The target is protein MBCUR_12920, from Archaea.

Target sequence: MISENQGKYLIGIARKSIIEYLEFRKITSIPPEVSEELLENLGVFVTLNKNNQLRGCIGYIEASNPLIELTIQSAIMAATNDSRFENVTIEELDEIDIEITILTRPKLIKVLESNEYLDKIKIGVDGLIVEKGFNKGVLLPQVPVENNWDVREFLEYTCLKAGLPTSAWLGLDTLIYSFQGQIIKE

Starting minibinder: RRRFDIDDVENEPRVSFSRFGGDRYAVIRFRRDGRPRARLINLDDLPDEDEIEVNVNGRPIIIYIIR

Here is the predicted structure of the unmutated complex.
């Protein structure tokens, strides 16, 4: 996962990216030297809050690009491409707090029997990806908490999200991955 | 040719190429202070260069740019 210093660095990059775009219509380049971890393909969300209220939030759950590149893109889009909100102005940026949520790389949950999932998945900690053939679905860690689900319900609804029967997680040919989110606030 | 320096490297660096934002980069991965680091050199910013020199702890590595 990302260290406290690396997280602080990413928040700085996010703020710089918004400033450069708003003032100059320039997309910030990746810096010439970074911690290698920032080049991992990790999902990320950039959240902008103003007066403790959501001002913009854009990101990527699954990443095919480096974390630092997606942070730059997400920061700019949270400021200028969230259709729920007007574009952020340079003048209001000093009133905005930036939060970054980094998703860990999904890991296959290895089981010999499907009932082992019930002990390996932690509500409030794990997000899930369910995949079988062309069917794929993702639920974030907060979803089962918000819905007061147990692990079995979490598995069943993630299967439904993937377009699969609720029982699909009982089949060993169904691949189930877990991931976590790391929240970094300025 | 352009010259770049990387000092205090603790391992044999690894060189690869990647695209970021549509530009082609040389990526030099190394360790410093026990931590994994990466140096990124934008090759599209060097349109007139056929090669670059990266000095790692004073020892040169020549990277050839193929266009």
């Amino acid at each position: 996962m990302i260290s406290e210093n690396q997280g602080k660095y990413l928040i700085g990059i996010a703020r710089k990216s918004i400033i450069e775009y708003l003032e100059f219509r320039k997309i910030t380049s990746i810096p010439p030297e970074v911690s290698e971890e920032l080049l991992e393909n990790l999902g990320v969300f950039v959240t902008l809050n103003k007066n403790n209220q959501l001002r913009g939030c854009i990101g990527y759950i699954e990443a095919s690009n480096p974390l630092i590149e997606l942070t730059i893109q997400s920061a700019i889009m949270a400021a200028t491409n969230d259709s729920r909100f007007e574009n952020v102005t340079i003048e209001e940026l000093d009133e905005i707090d930036i939060e970054i949520t980094i998703l860990t790389r999904p890991k296959l949950i290895k089981v010999l029997e499907s009932n082992e999932y019930l002990d390996k998945i932690k509500i409030g900690v794990d997000g899930l990806i369910v995949e079988k053939g062309f069917n794929k679905g993702v639920l974030l860690p907060q979803v089962p908490v918000e819905n007061n689900w147990d692990v079995r319900e979490f598995l069943e609804y993630t299967c439904l999200k993937a377009g699969l029967p609720t029982s699909a997680w009982l089949g060993l040919d169904t691949l189930i991955y877990s991931f976590q989110g790391q929240i970094i606030k300025e | 040719r352009r010259r770049f320096d990387i000092d205090d490297v603790e391992n044999e660096p690894r060189v690869s190429f990647s695209r970021f934002g549509g530009d082609r980069y040389a990526v030099i991965r190394f360790r410093r202070d026990g931590r994994p680091r990466a140096r990124l050199i934008n090759l599209d910013d060097l349109p007139d260069e056929d090669e670059i020199e990266v000095n790692v702890n004073g020892r040169p590595i020549i990277i050839y740019i193929i266009r």

Every structure and effect described here was predicted by computer rather than measured.

## Round 1: Leu40Asn

All told, the Leu40Asn variant was predicted to bind the target more weakly than the starting design. Leu40, on the binder's fourth strand, rested against the target's Ile30, Pro32 and Leu39, while its backbone hydrogen-bonded to that of Pro32.

Asparagine kept the Pro32 contacts and added a hydrogen bond to the backbone of target Pro31, but lost Ile30 and Leu39. The polar contact was apparently a poor trade for hydrophobic packing, and the starting sequence remained the working design.

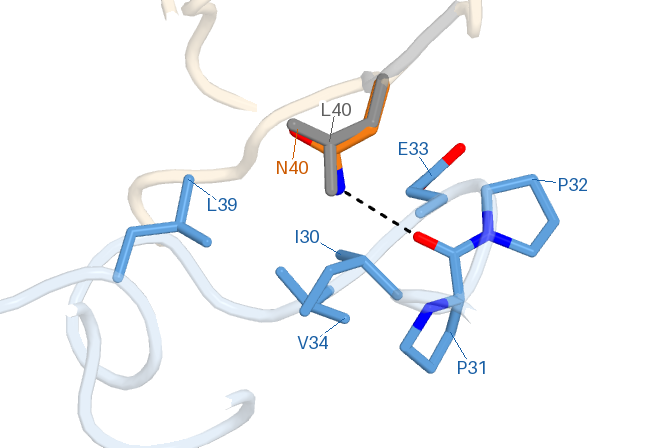
Leu40Asn, with the old side chain in gray, the new one in orange, and target residues including Ile30, Pro31, Pro32 and Leu39 in blue. Only one of the repeated predictions is pictured each time, with dashes for its possible hydrogen bonds; the text follows the consensus of the predictions, so the two can differ.

## Round 2: Leu40Phe

Leu40Phe left the binder gripping the target far less tightly, going by the prediction. The variant could not be placed on the target with confidence, so its contacts are unknown. Phenylalanine is hydrophobic like leucine, but its rigid ring may have been too bulky for the space among target Ile30, Pro32 and Leu39. Leucine stayed.

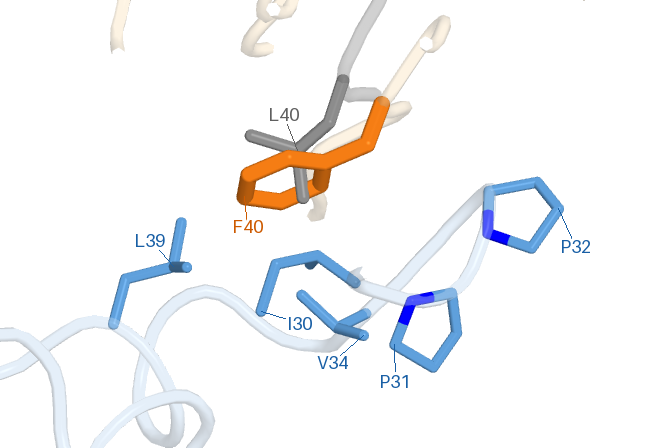
Leu40Phe beside target Ile30, Pro32, Val34 and Leu39.

## Round 3: Leu40Met

Judged against the working design, the Leu40Met variant's predicted hold on the target was neither firmer nor looser. Methionine reproduced leucine's packing and its backbone hydrogen bond. Elsewhere, binder Phe20 gained contact with target Leu39, and binder Arg37 settled against target Glu33, to no evident benefit. A flexible hydrophobic chain seemed able to fit where a ring could not, but the tie left leucine in place.

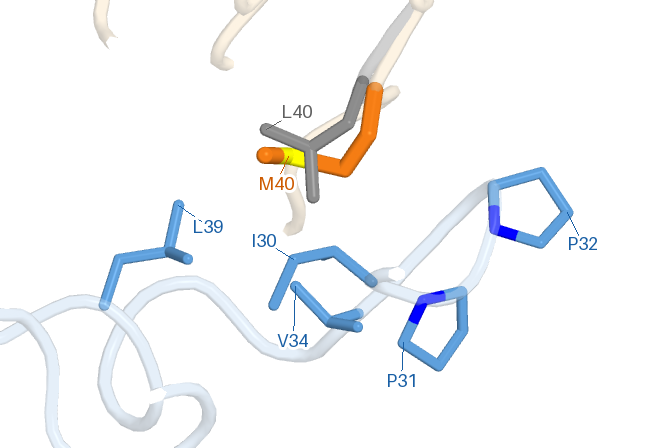
Leu40Met with target Ile30, Pro32, Val34 and Leu39.

## Round 4: Arg32Tyr

Under Arg32Tyr, predicted binding to the target was much worse. Arg32, on the binder's third strand, had formed a salt bridge with target Glu33. No reliable arrangement of the complex emerged with tyrosine. Losing the positive charge opposite that glutamate is a plausible cause, although the ring's shape could also have mattered. The mutation was dropped.

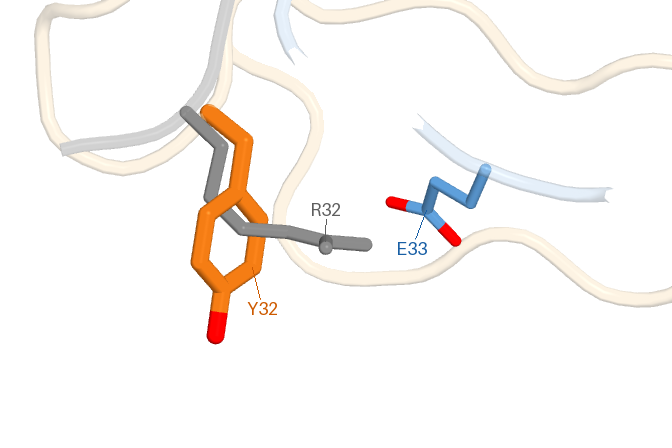
Arg32Tyr and the target's Glu33.

## Round 5: Phe20Arg

With Phe20Arg in place, the modelled binder appeared to underperform the working design by a wide margin. Phe20, on the binder's second strand, had lain against target Ile30 and Pro66. How the variant would sit on the target was uncertain, but those nonpolar residues would probably offer a charged side chain little in return for shedding its water. Phenylalanine was retained.

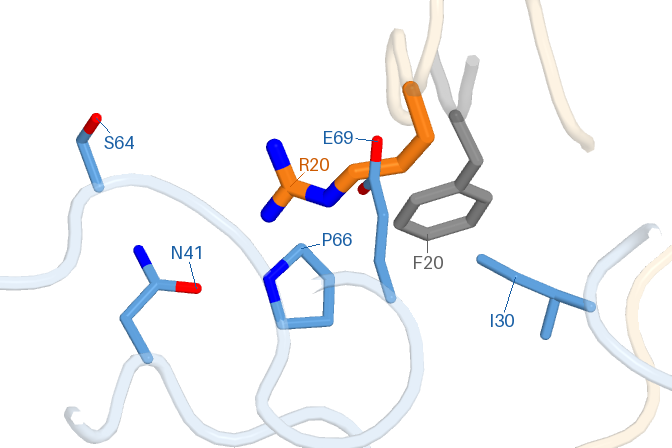
Phe20Arg near target Ile30, Pro66 and Glu69.

## Round 6: Pro36Arg

Overall, the Pro36Arg variant was predicted to bind the target more strongly. Pro36, on the binder's fourth strand, had touched target Glu36 and Glu37 and shared a backbone hydrogen bond with Glu36. Arginine preserved all of this and added a salt bridge to Glu37.

The gain likely came from placing a positive charge beside an acidic stretch without disturbing the backbone pairing. Pro36Arg became part of the working design.

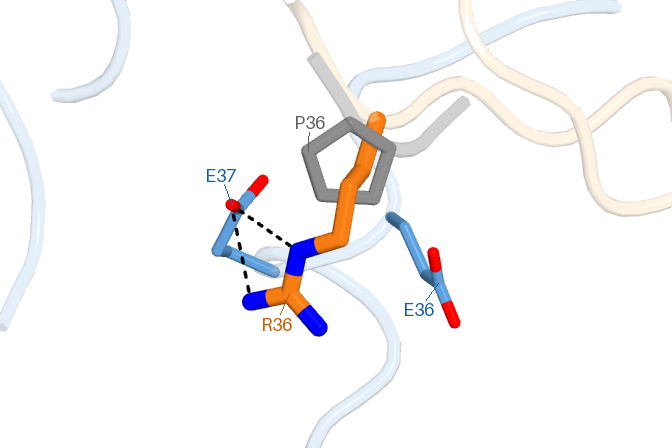
Pro36Arg alongside target Glu36 and Glu37.

## Round 7: Phe20Leu

By the prediction, Phe20Leu probably left the binder holding the target just as tightly. Leucine met target Ile30 and Pro66, as phenylalanine had. Set beside the arginine result, this suggested that binder position 20 needed a hydrophobic side chain, though not necessarily an aromatic one. The working design kept Phe20.

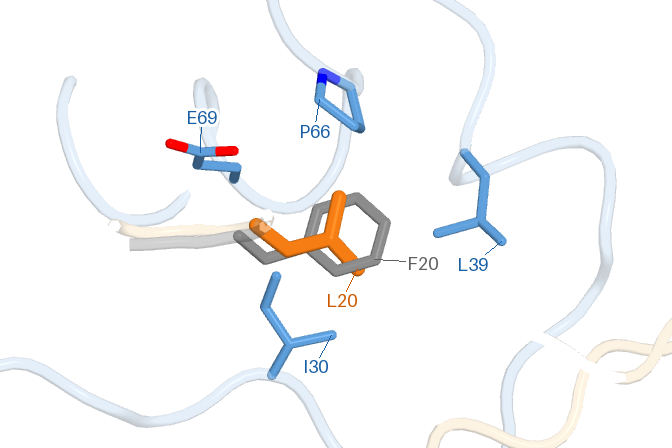
Phe20Leu with target Ile30, Leu39, Pro66 and Glu69.

## Round 8: Arg24Leu

Compared with the working design, the Arg24Leu variant's computed grip was essentially unchanged. Position 24 lies on the binder's third strand, and neither arginine nor leucine made consistent contact with the target from there. That may be why this charge could be removed at so little cost, unlike that of binder Arg32. The mutation was not carried forward.

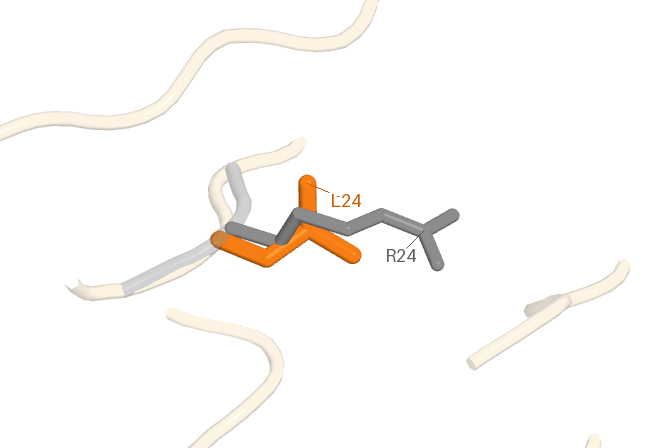
Arg24Leu, with no target residue near enough to be drawn.

## Round 9: Arg39Lys

Predicted binding was unaffected by Arg39Lys. Although binder Arg39 sat on the fourth strand next to Leu40, it only grazed target Pro32 and Glu33, and lysine did the same. Neighboring side chains on a strand point in opposite directions, so one can be central to an interface while the next is peripheral. Arginine stayed.

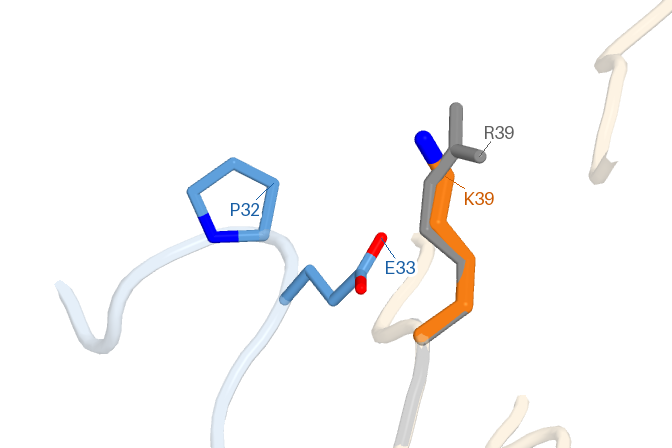
Arg39Lys near target Pro32 and Glu33.

## Round 10: Ala38Met

With Ala38Met in place, the binder's predicted affinity fell far below that of the working design. Ala38, also on the binder's fourth strand, had made a backbone-to-backbone hydrogen bond with target Val34. The variant gave no trustworthy picture of the complex. One possibility is that the closely paired backbones left too little room for methionine's longer side chain. Alanine was kept.

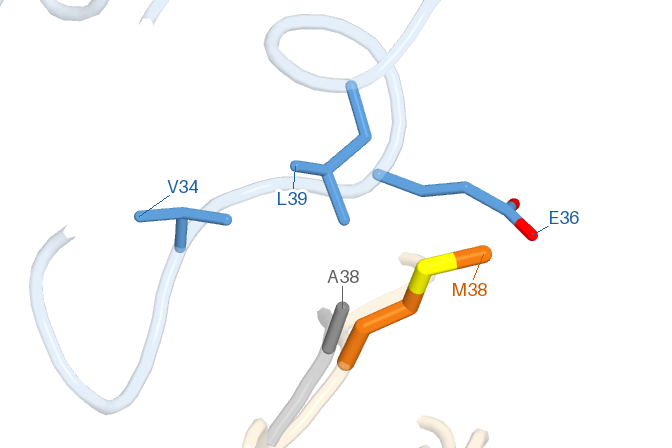
Ala38Met among target Val34, Glu36 and Leu39.

## Round 11: Arg29Asp

All told, the Arg29Asp variant was computed to bind far more weakly. Arg29, on the binder's third strand, had leaned against target Glu36 and formed a salt bridge with it. Aspartate still touched Glu36, but now put two negative charges close together.

Binder Arg36 picked up a salt bridge to Glu36 while losing its packing against target Glu37. That adjustment evidently could not make up for turning attraction into repulsion, and Arg29 remained.

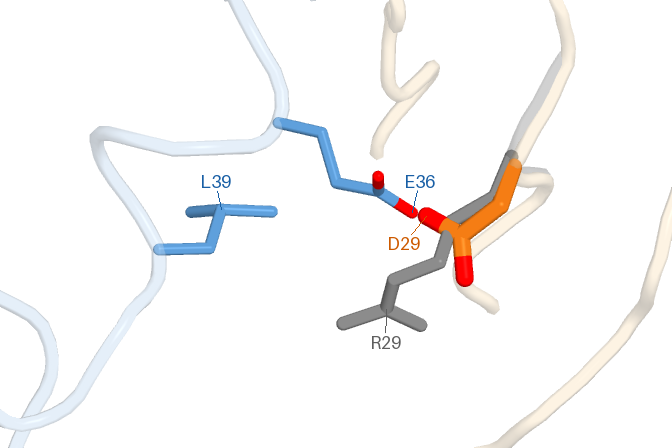
Arg29Asp with target Glu36 and Leu39.

## Round 12: Gly21Gln

Gly21Gln was predicted to leave the binder attached more tightly. Gly21, in a binder loop, had offered only a backbone hydrogen bond to target Glu69. Glutamine kept that bond, hydrogen-bonded to the backbone of target Thr28 and Ile30, and nestled against Ser29, Ile30 and Glu69. Next door, binder Phe20 gained contact with target Leu39.

Glutamine's amide can both donate and accept hydrogen bonds, which probably suited the exposed backbone of this target loop. Gly21Gln joined Pro36Arg in the working design.

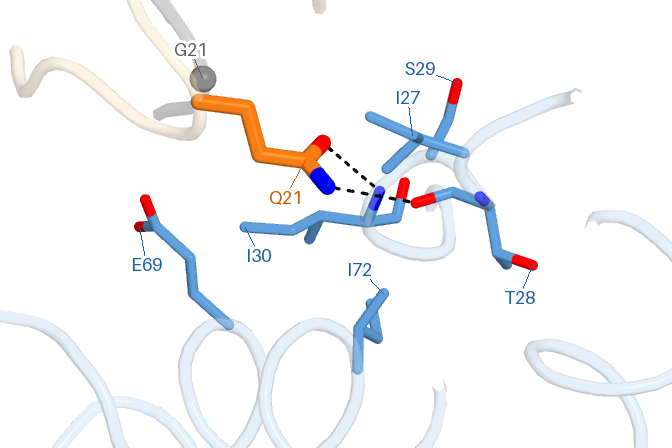
Gly21Gln beside target Thr28, Ser29, Ile30 and Glu69.

## Round 13: Arg37Lys

Judged against the new working design, the Arg37Lys variant's predicted hold was about as firm. Arg37, on the binder's fourth strand, had formed a salt bridge with target Glu33, pressed against Val34 and hydrogen-bonded to Ser35. Lysine merely brushed target Val34, Ser35 and Glu36. The contacts do not explain why those losses cost so little. Arginine was retained.

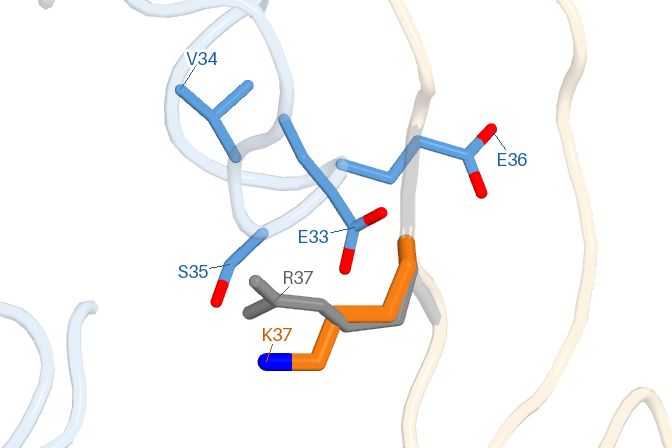
Arg37Lys along target Glu33, Val34, Ser35 and Glu36.

## Round 14: Leu40Pro

Under Leu40Pro, modelled binding was far worse. Of leucine's contacts with target Ile30, Pro32 and Leu39, proline kept only Ile30, and the backbone hydrogen bond to Pro32 disappeared. Binder Gln21 also lost its packing against target Ser29.

Proline has no backbone amide hydrogen to donate and fits poorly in strands, so it probably damaged backbone pairing and hydrophobic packing together. The mutation was discarded.

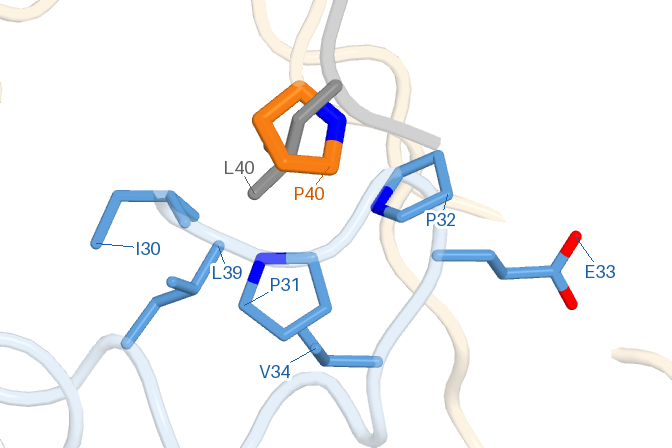
Leu40Pro with target Ile30, Pro32, Val34 and Leu39.

## Round 15: Phe20Leu

With Phe20Leu in place, this time next to Gln21, the binder appeared to match the working design in predicted affinity. Leucine again touched target Ile30 and Pro66, but lacked the contact with target Leu39 that phenylalanine had since acquired. That extra contact therefore seemed to contribute little. Phe20 stayed.

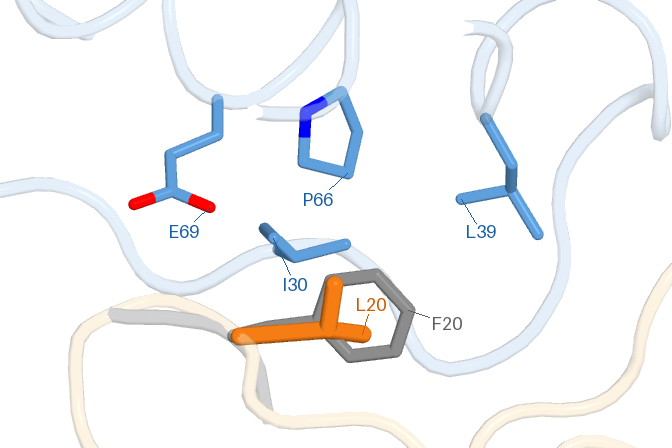
Phe20Leu near target Ile30, Leu39, Pro66 and Glu69.

## What this target wants

The best design was Gly21Gln+Pro36Arg, which had a confidently modelled interface and was predicted to bind far better than the starting design.

Final sequence: RRRFDIDDVENEPRVSFSRFQGDRYAVIRFRRDGRRRARLINLDDLPDEDEIEVNVNGRPIIIYIIR

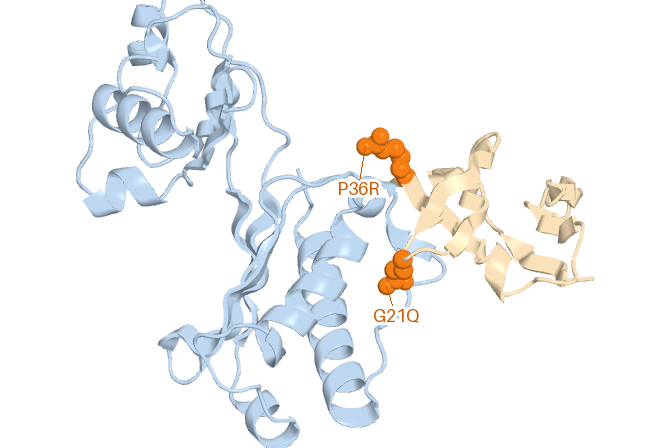
The final complex, with the target in pale blue, the binder in pale orange, and the Gly21Gln and Pro36Arg side chains as orange spheres.

The predictions favor a binder whose fourth strand pairs with the target's backbone, with binder positions 36, 38 and 40 bonding to target Glu36, Val34 and Pro32, respectively. Position 38 did much better with a small alanine than with methionine, the only alternative tried. Position 40 favors leucine or methionine against target Ile30, Pro32 and Leu39, and disfavors asparagine and especially phenylalanine or proline. Binder position 20 also needs a hydrophobic side chain for target Ile30 and Pro66, where phenylalanine or leucine served and arginine did not.

The predictions also favor positive charges facing the target's glutamates: binder Arg29 for Glu36, Arg32 for Glu33 and Arg36 for Glu37. Aspartate at 29 and tyrosine at 32 are best avoided. Binder Arg14 formed a salt bridge with target Glu36 in the final complex too, though its importance was untested, while binder positions 24, 37 and 39 tolerated the swaps tried. At binder position 21, the predictions favor glutamine over glycine, probably because it reaches the backbone of the target's loop with a group that can hydrogen-bond to it.